Nanobody mutations against a DUF2087 domain

The target is a DUF2087 domain-containing protein from Actinomycetota.

Target sequence: MSTKDLQVSDVLGRFLVNGRLVSMPAKHARRRIVLDHIAGSFEPGVRYPEAQVNEILRAFHDDYAALRRYLIDGEFLSREDGVYWRSGGTVV

Starting nanobody, numbered sequentially along the chain: QVQLQESGGGLVQAGGSLRLSCAASGSTGSIINMGWYRQAPGKQREFVAISINGRTVYAGSVKGRFTISRDNAKNTVYLQMNSLEPEDTAVYYCNVRSLFVYYWGQGTQVTVSA

The predicted pose of the binder on its target:
């Protein structure tokens, strides 16, 4: 496990409880780690209608519309005509 | 590494049922979510169902007919498929995510005849 992986684990442990987001990090770098983690629930090459995006994001927080906006603004997801796809974040 | 073993596919008449299984083995201690995707010939791979953070999410086309379940002790995810329709014909892929790595099964064919 790399130093970056340990940092990711530390941030996620602070901001998620039982996989759910309890607070959004104020610092940009930490926030990107959280958003990258959430974006990992979306498979590259798959198209998701907005309703599916909302239900997946609800697994992380009840304010899924806020999460969706963060993911779009952070360029983890892209959208066109109500259809979303994974366009950023870590892929391994 | 994680190895996935999918089973349960096959040929079934419309209206019938199948149960898919996907067992994960190897370094399974950090599995976060497990799910199912499918791909029909000439189409993009599409989301079917996911079990994540104690919740289940389904594609609209399968909601009410398919049920995902997970046995964490066996590191196995299931997809119970009821009221099957010809449009459900596809290769079904198990997907497993750990914190840093994504794993895919080899796929299992499901064919629904009229």
């Amino acid at each position: 496990m790399s130093t970056k992986d340990l940092q990711v684990s530390d941030v996620l442990g602070r901001f998620l409880v039982n996989g759910r987001l309890v607070s959004m990090p104020a610092k940009h770098a930490r926030r990107r780690i959280v958003l990258d983690h959430i974006a990992g629930s979306f498979e590259p090459g798959v198209r998701y209608p907005e309703a599916q995006v909302n239900e997946i994001l609800r697994a992380f927080h009840d304010d899924y519309a806020a999460l969706r906006r963060y993911l779009i603004d952070g360029e983890f997801l892209s959208r066109e005509d109500g259809v979303y796809w994974r366009s950023g974040g870590t892929v391994v | 590494q994680v190895q996935l073993q999918e089973s349960g596919g096959g040929l079934v008449q419309a209206g019938g049922s199948l149960r898919l299984s996907c067992a994960a083995s190897g370094s399974t201690g950090s599995i976060i979510n497990m799910g199912w995707y499918r791909q029909a010939p000439g189409k993009q791979r599409e989301f079917v169902a996911i079990s994540i953070n104690g919740r289940t999410v389904y594609a609209g086309s399968v909601k009410g007919r398919f049920t995902i379940s997970r046995d964490n002790a066996k590191n196995t995810v299931y997809l119970q498929m009821n009221s099957l329709e010809p449009e459900d014909t596809a290769v079904y892929y198990c997907n497993v995510r750990s914190l840093f790595v994504y794993y895919w099964g080899q796929g299992t064919q499901v064919t629904v005849s009229a």

All structures and binding effects here are computed predictions that experiments would have to confirm.

1. What does L99V do in CDR3, where the leucine grazes target S9, L12 and H37? Result: It ranks better and becomes the running best. Valine lightly touches target V8 and L12. A shorter hydrophobic side chain may fit more easily here, though such faint contacts explain little.

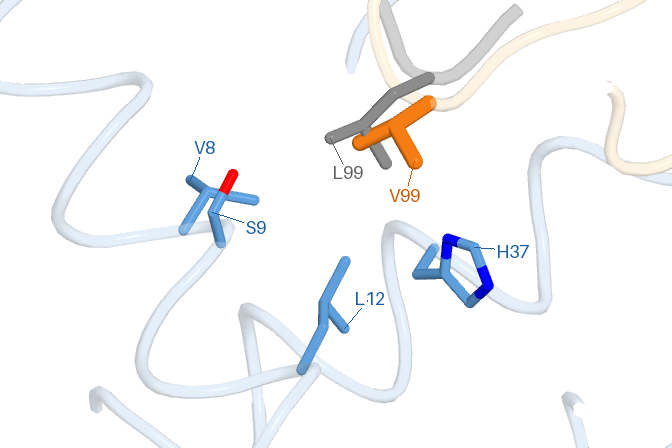
L99V near target V8, S9, L12 and H37, with the old side chain gray, the new one orange and target residues blue. Here and below, any dashes link polar atoms that lie close in one sampled model; the text follows the consensus of the predictions, so the two can differ.

2. How does N53T+V57A+Y58F+Y102M fare? N53 hydrogen-bonds to the target backbone at G19 and A59, and Y102 at G40. V57 rests against target E55 and I56, and Y58 grazes target Q52. Result: The variant ranks worse. A57 keeps the same neighbors, but T53 and M102 make none of those hydrogen bonds, a plausible cost.

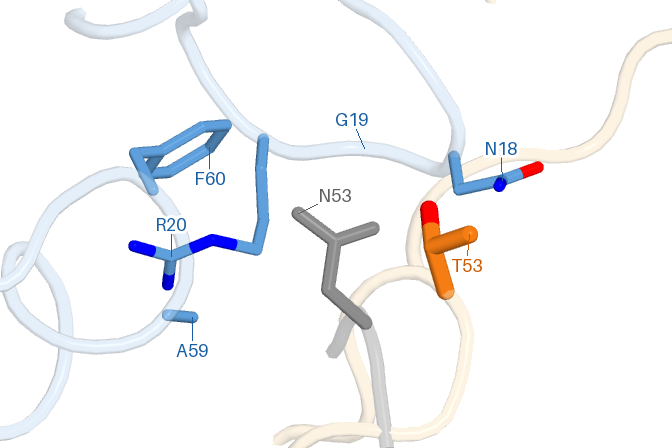
N53T near target N18, G19 and A59.

3. What about I52R+Y102N? I52, in CDR2, lies against target A59 and F60, while Y102 contacts target G40 and V92. Result: It ranks far worse, with no reliable placement on the target. A long, charged arginine probably suits that hydrophobic patch poorly, though neither mutation is tested alone.

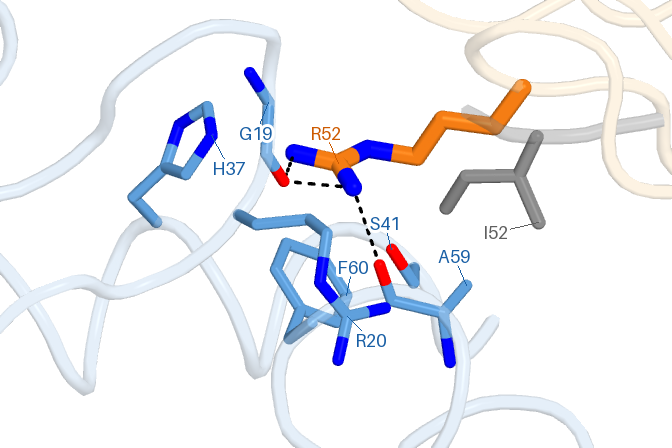
I52R near target S41, A59 and F60.

4. What happens with R97L, at a CDR3 arginine that hydrogen-bonds to the backbone of target H37 and leans on G40? Result: This single mutation ranks far worse and leaves the binding mode uncertain. Leucine has neither the reach nor the hydrogen-bond donors of arginine, which the site appears to need.

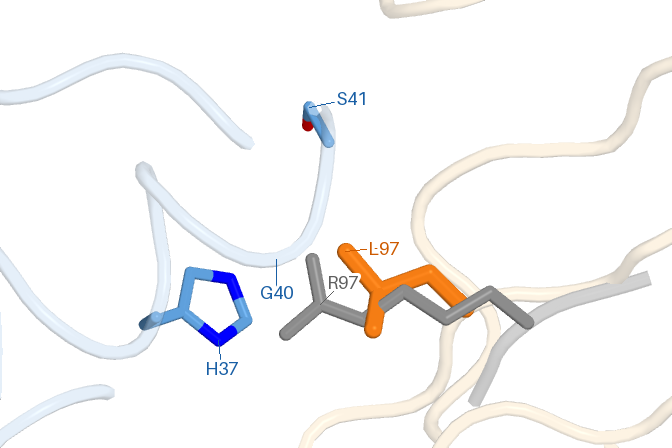
R97L near target H37, G40 and S41.

5. What follows from I52M+V57N, where I52 covers target A59 and F60, and V57 meets target E55 and I56? Result: The pair ranks far worse, and no dependable complex emerges. Flexible methionine and polar asparagine may fit this helix less well than compact, branched side chains.

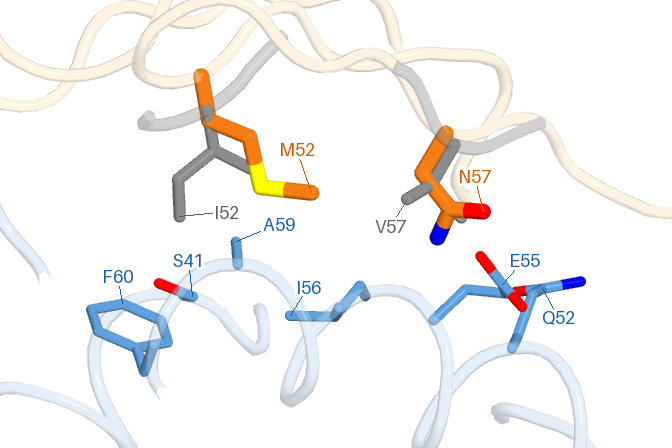
V57N and I52M near target E55, I56, A59 and F60, with the variant laid onto the earlier pose.

6. Where does N33W+N53D+Y58W+Y102N land? N33 and Y58 skim target S41 and Q52, respectively, while N53 and Y102 hydrogen-bond to the target backbone. Result: It ranks far worse. The nanobody shifts, with W33 against target S41, I56 and F60. I52 loses target F60, and D53 has no lasting contact. The bulky W33 may be displacing CDR2.

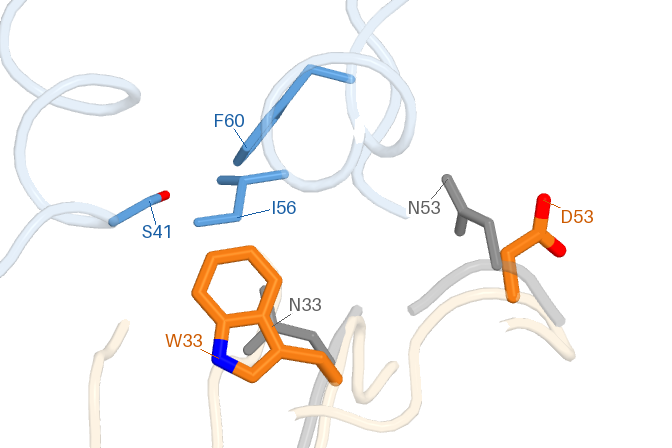
N53D and N33W with target S41, I56 and F60, the old binder laid onto the new pose.

7. How does CDR3 respond to R97D+F100L+V101I+Y102R? R97 and Y102 bond to the target backbone, F100 sits against target D5 and V8, and V101 brushes target V92. Result: The design ranks far worse and cannot be placed with confidence. Losing R97 could be enough, as trial 4 suggests, so little is learned about the other mutations.

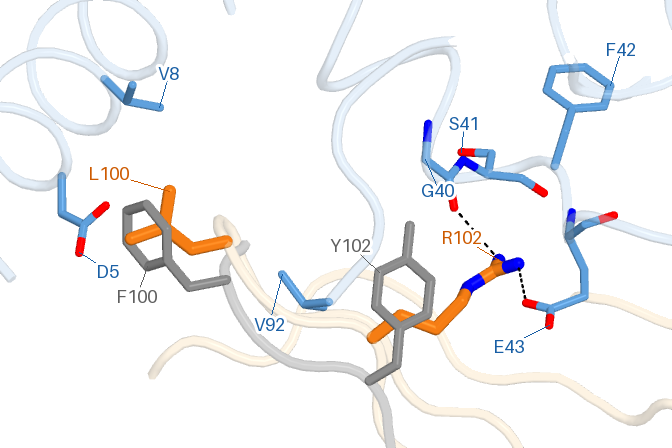
Y102R and F100L near target D5, V8, G40, E43 and V92.

8. What comes of I32W+T56P+V101G+Y102N? I32, in CDR1, contacts target H37, and T56 has no regular partner. V101 grazes target V92, and Y102 bonds to target G40. Result: This set ranks better and is the new running best. W32 spans target L12 and H37, and N102 hydrogen-bonds to target E43. N33 gains a bond to target S41, while N53 switches its bonding to the backbone of target N18, joined by R55. The larger aromatic surface and new bonds may help, but no mutation can be credited alone. Y102N, also present in trials 3 and 6, is evidently tolerable in this setting.

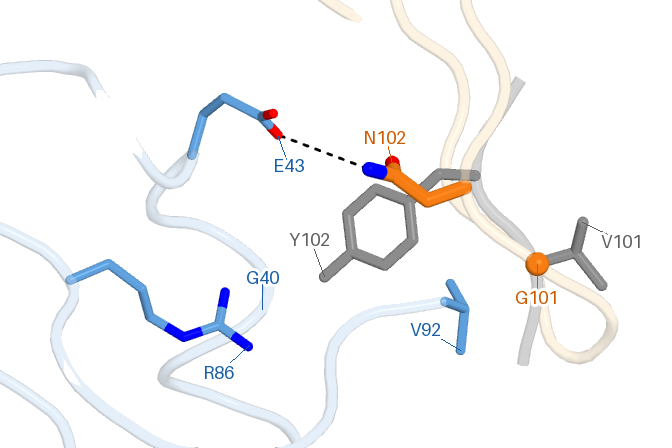
Y102N and V101G near target G40, E43 and V92.

9. What is the effect of R55Y+V57I+Y58N+N102T? R55 bonds to target N18 and lies beside the like-charged target R20. V57 contacts target E55 and I56, Y58's backbone bonds to target Q52, and N102 bonds to target E43. Result: The combination ranks worse. I57 and N58 preserve their contacts, but the bonds from positions 55 and 102 vanish, perhaps outweighing any relief from charge repulsion.

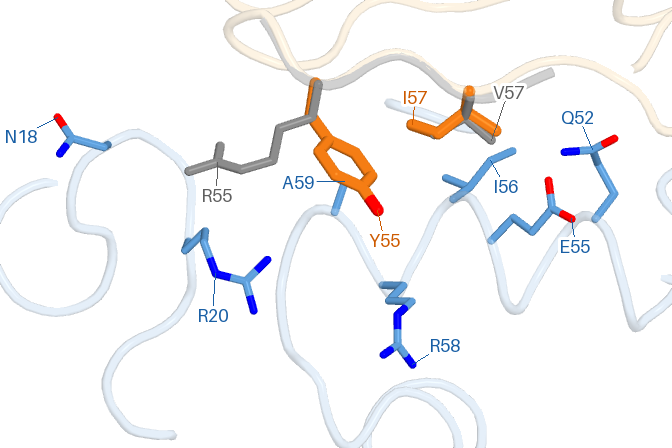
R55Y and V57I near target N18, R20, E55, I56 and A59.

10. How about N33S+I50L+N53M+G101N? N33 and N53 bond to target S41 and N18, respectively, while I50 skims target S41 and G101 skims target V92. Result: It ranks about the same, so the running best stays. Both hydrogen bonds go, but M53 rests on target N18 and G19, and W32 trades target L12 for G40, S41 and F60. The added packing may compensate.

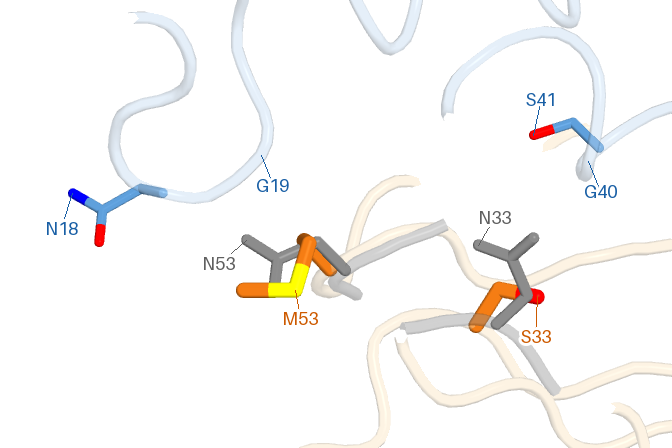
N53M and N33S near target N18, G19, G40 and S41.

11. What does N53T+R55F+Y58W+A59W do to CDR2? N53 and R55 bond to target N18, while Y58 and the nanobody's A59 meet target Q52. Result: The variant ranks far worse, with no trustworthy docking. Three large new rings may crowd the loop, and neither T53 nor F55 is likely to restore the bonds.

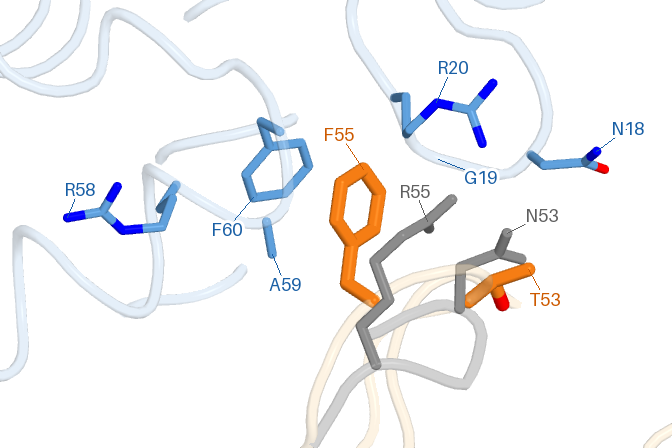
R55F and N53T near target N18, G19, R20 and A59.

12. How does W32Y+N33M+P56E+S98K compare? W32 covers target L12 and H37, N33 bonds to target S41, and P56 and S98 lack lasting contacts. Result: The ranking is essentially unchanged, and the set is not kept. Y32 retains target H37, M33 lies against target S41, and E56 and K98 find no partner. The bonds to target N18 are lost, perhaps offset by new ones from Y37 to target Y48 and N53 to target G19.

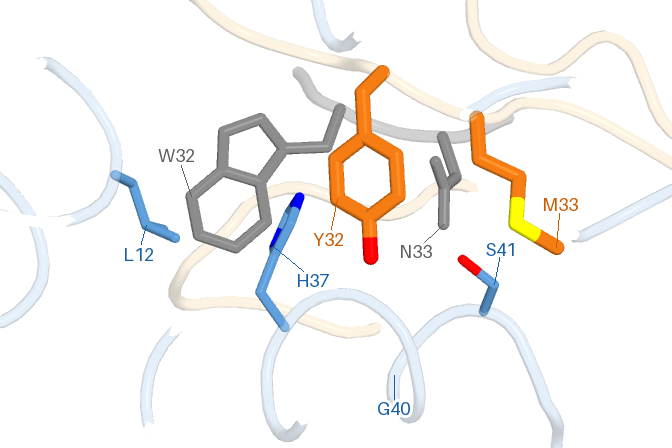
W32Y and N33M near target L12, H37 and S41.

13. What does N33Q do alone, lengthening the amide that bonds to target S41? Result: It ranks level with the running best and is not adopted. Q33 keeps the bond and adds packing. R97 moves its backbone bond from target H37 to G40 and forms a salt bridge with target E43. W32 loses target L12 and N53 its bond to target N18, so the changes may cancel.

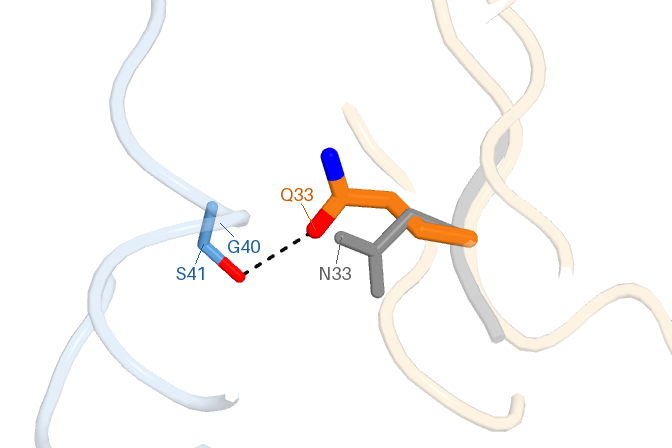
N33Q near target G40 and S41.

14. And S98K alone, at a CDR3 serine with no consistent target contact? Result: This one ranks worse. K98 makes no contact either, so the effect is probably indirect. W32 loses target L12, and R97 again switches to target G40, now near the like-charged target R86 and without gaining the salt bridge.

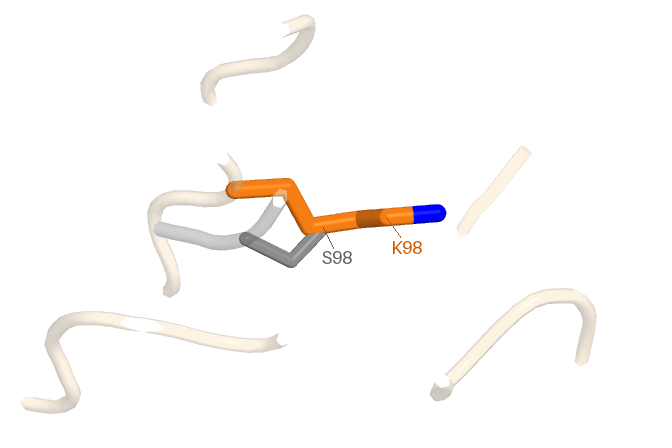
S98K, with no target residue close enough to be drawn.

15. What about N53K+R55K+Y58W+G101T? N53 and R55 bond to target N18, Y58's backbone bonds to target Q52, and G101 brushes target V92. Result: It ranks far worse. W58 keeps its bond, but those to target N18 disappear, as does N102's to target E43. Two lysines near target R20 may also add repulsion.

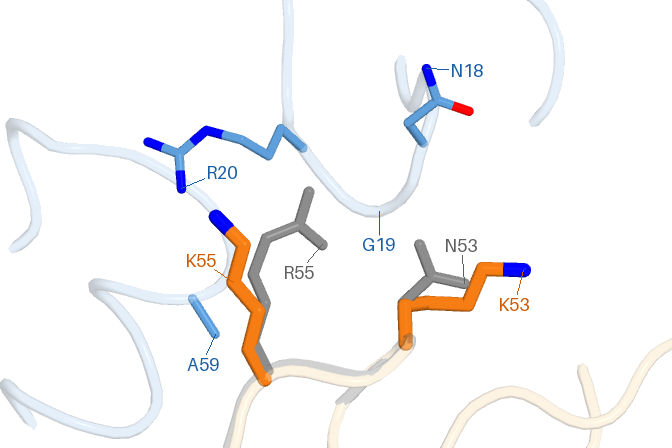
R55K and N53K near target N18, G19, R20 and A59.

16. What happens with N33Q+S98K together, replacing the asparagine bonded to target S41 and the serine without a partner? Result: The pair ranks better and takes over as the running best, although neither helps alone. Q33 bonds to and presses against target S41, R97 bonds to target G40, and V99 settles against target L12. K98 still has no partner. It may influence the shape of CDR3, but the contacts do not fully explain the gain.

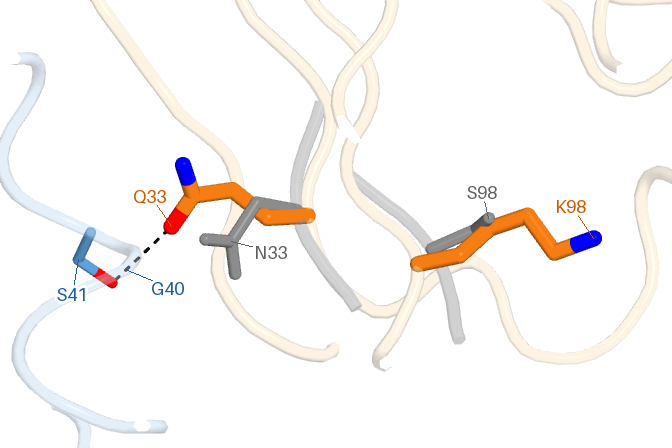
N33Q and S98K with target G40 and S41.

17. How does W32M+A59Q fare, where W32 lies against target H37 and G40 and the nanobody's A59 grazes target Q52? Result: It ranks worse, even though N102 gains a bond to target E43. Q59 remains peripheral and M32 only brushes target H37, so the lost aromatic packing is the likelier cause.

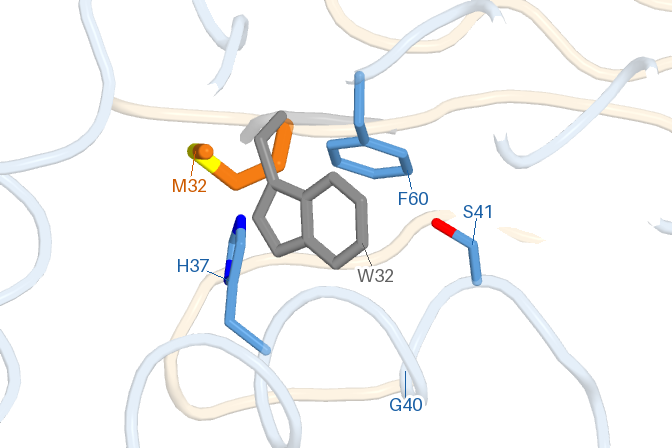
W32M near target H37, G40 and S41.

The overall best is the design from trial 16, carrying I32W+N33Q+T56P+S98K+L99V+V101G+Y102N. It ranks far better than the start, with a confidently predicted interface.

Final sequence: QVQLQESGGGLVQAGGSLRLSCAASGSTGSIWQMGWYRQAPGKQREFVAISINGRPVYAGSVKGRFTISRDNAKNTVYLQMNSLEPEDTAVYYCNVRKVFGNYWGQGTQVTVSA

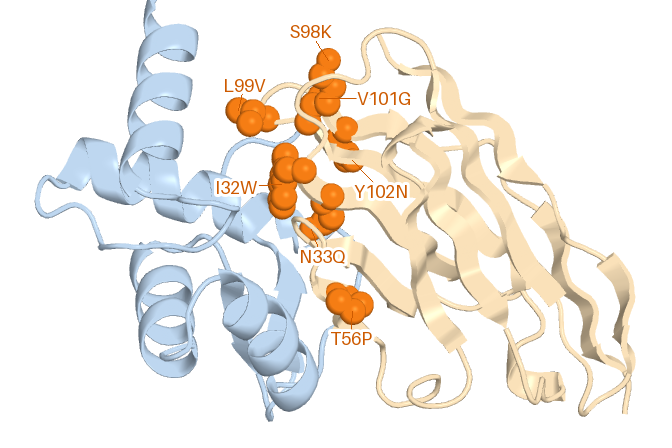
The final complex, with the target pale blue, the binder pale orange and side chains that differ from the start as orange spheres.

What does this target want from a binder? The predictions most clearly favor arginine at 97, which reaches the target backbone around H37 and G40 and, in the final design, pairs with target E43. They also favor an aromatic at 32 against target H37, valine at 99 near target L12, and glutamine at 33 on target S41 when accompanied by K98.

In CDR2, they support keeping branched, hydrophobic I52 and V57 against the target helix spanning E55 to F60, and R55 bonded to target N18, though these are only changed in combinations. F100 against target D5 and V8, and framework Y37, F47 and W104 around target E43 to Q52, complete the modelled interface but are never varied alone.

The predictions argue against replacing R97 or I52 and against adding K98 by itself. More tentatively, they disfavor tryptophan at 33, several new bulky rings in CDR2, and paired lysines beside target R20.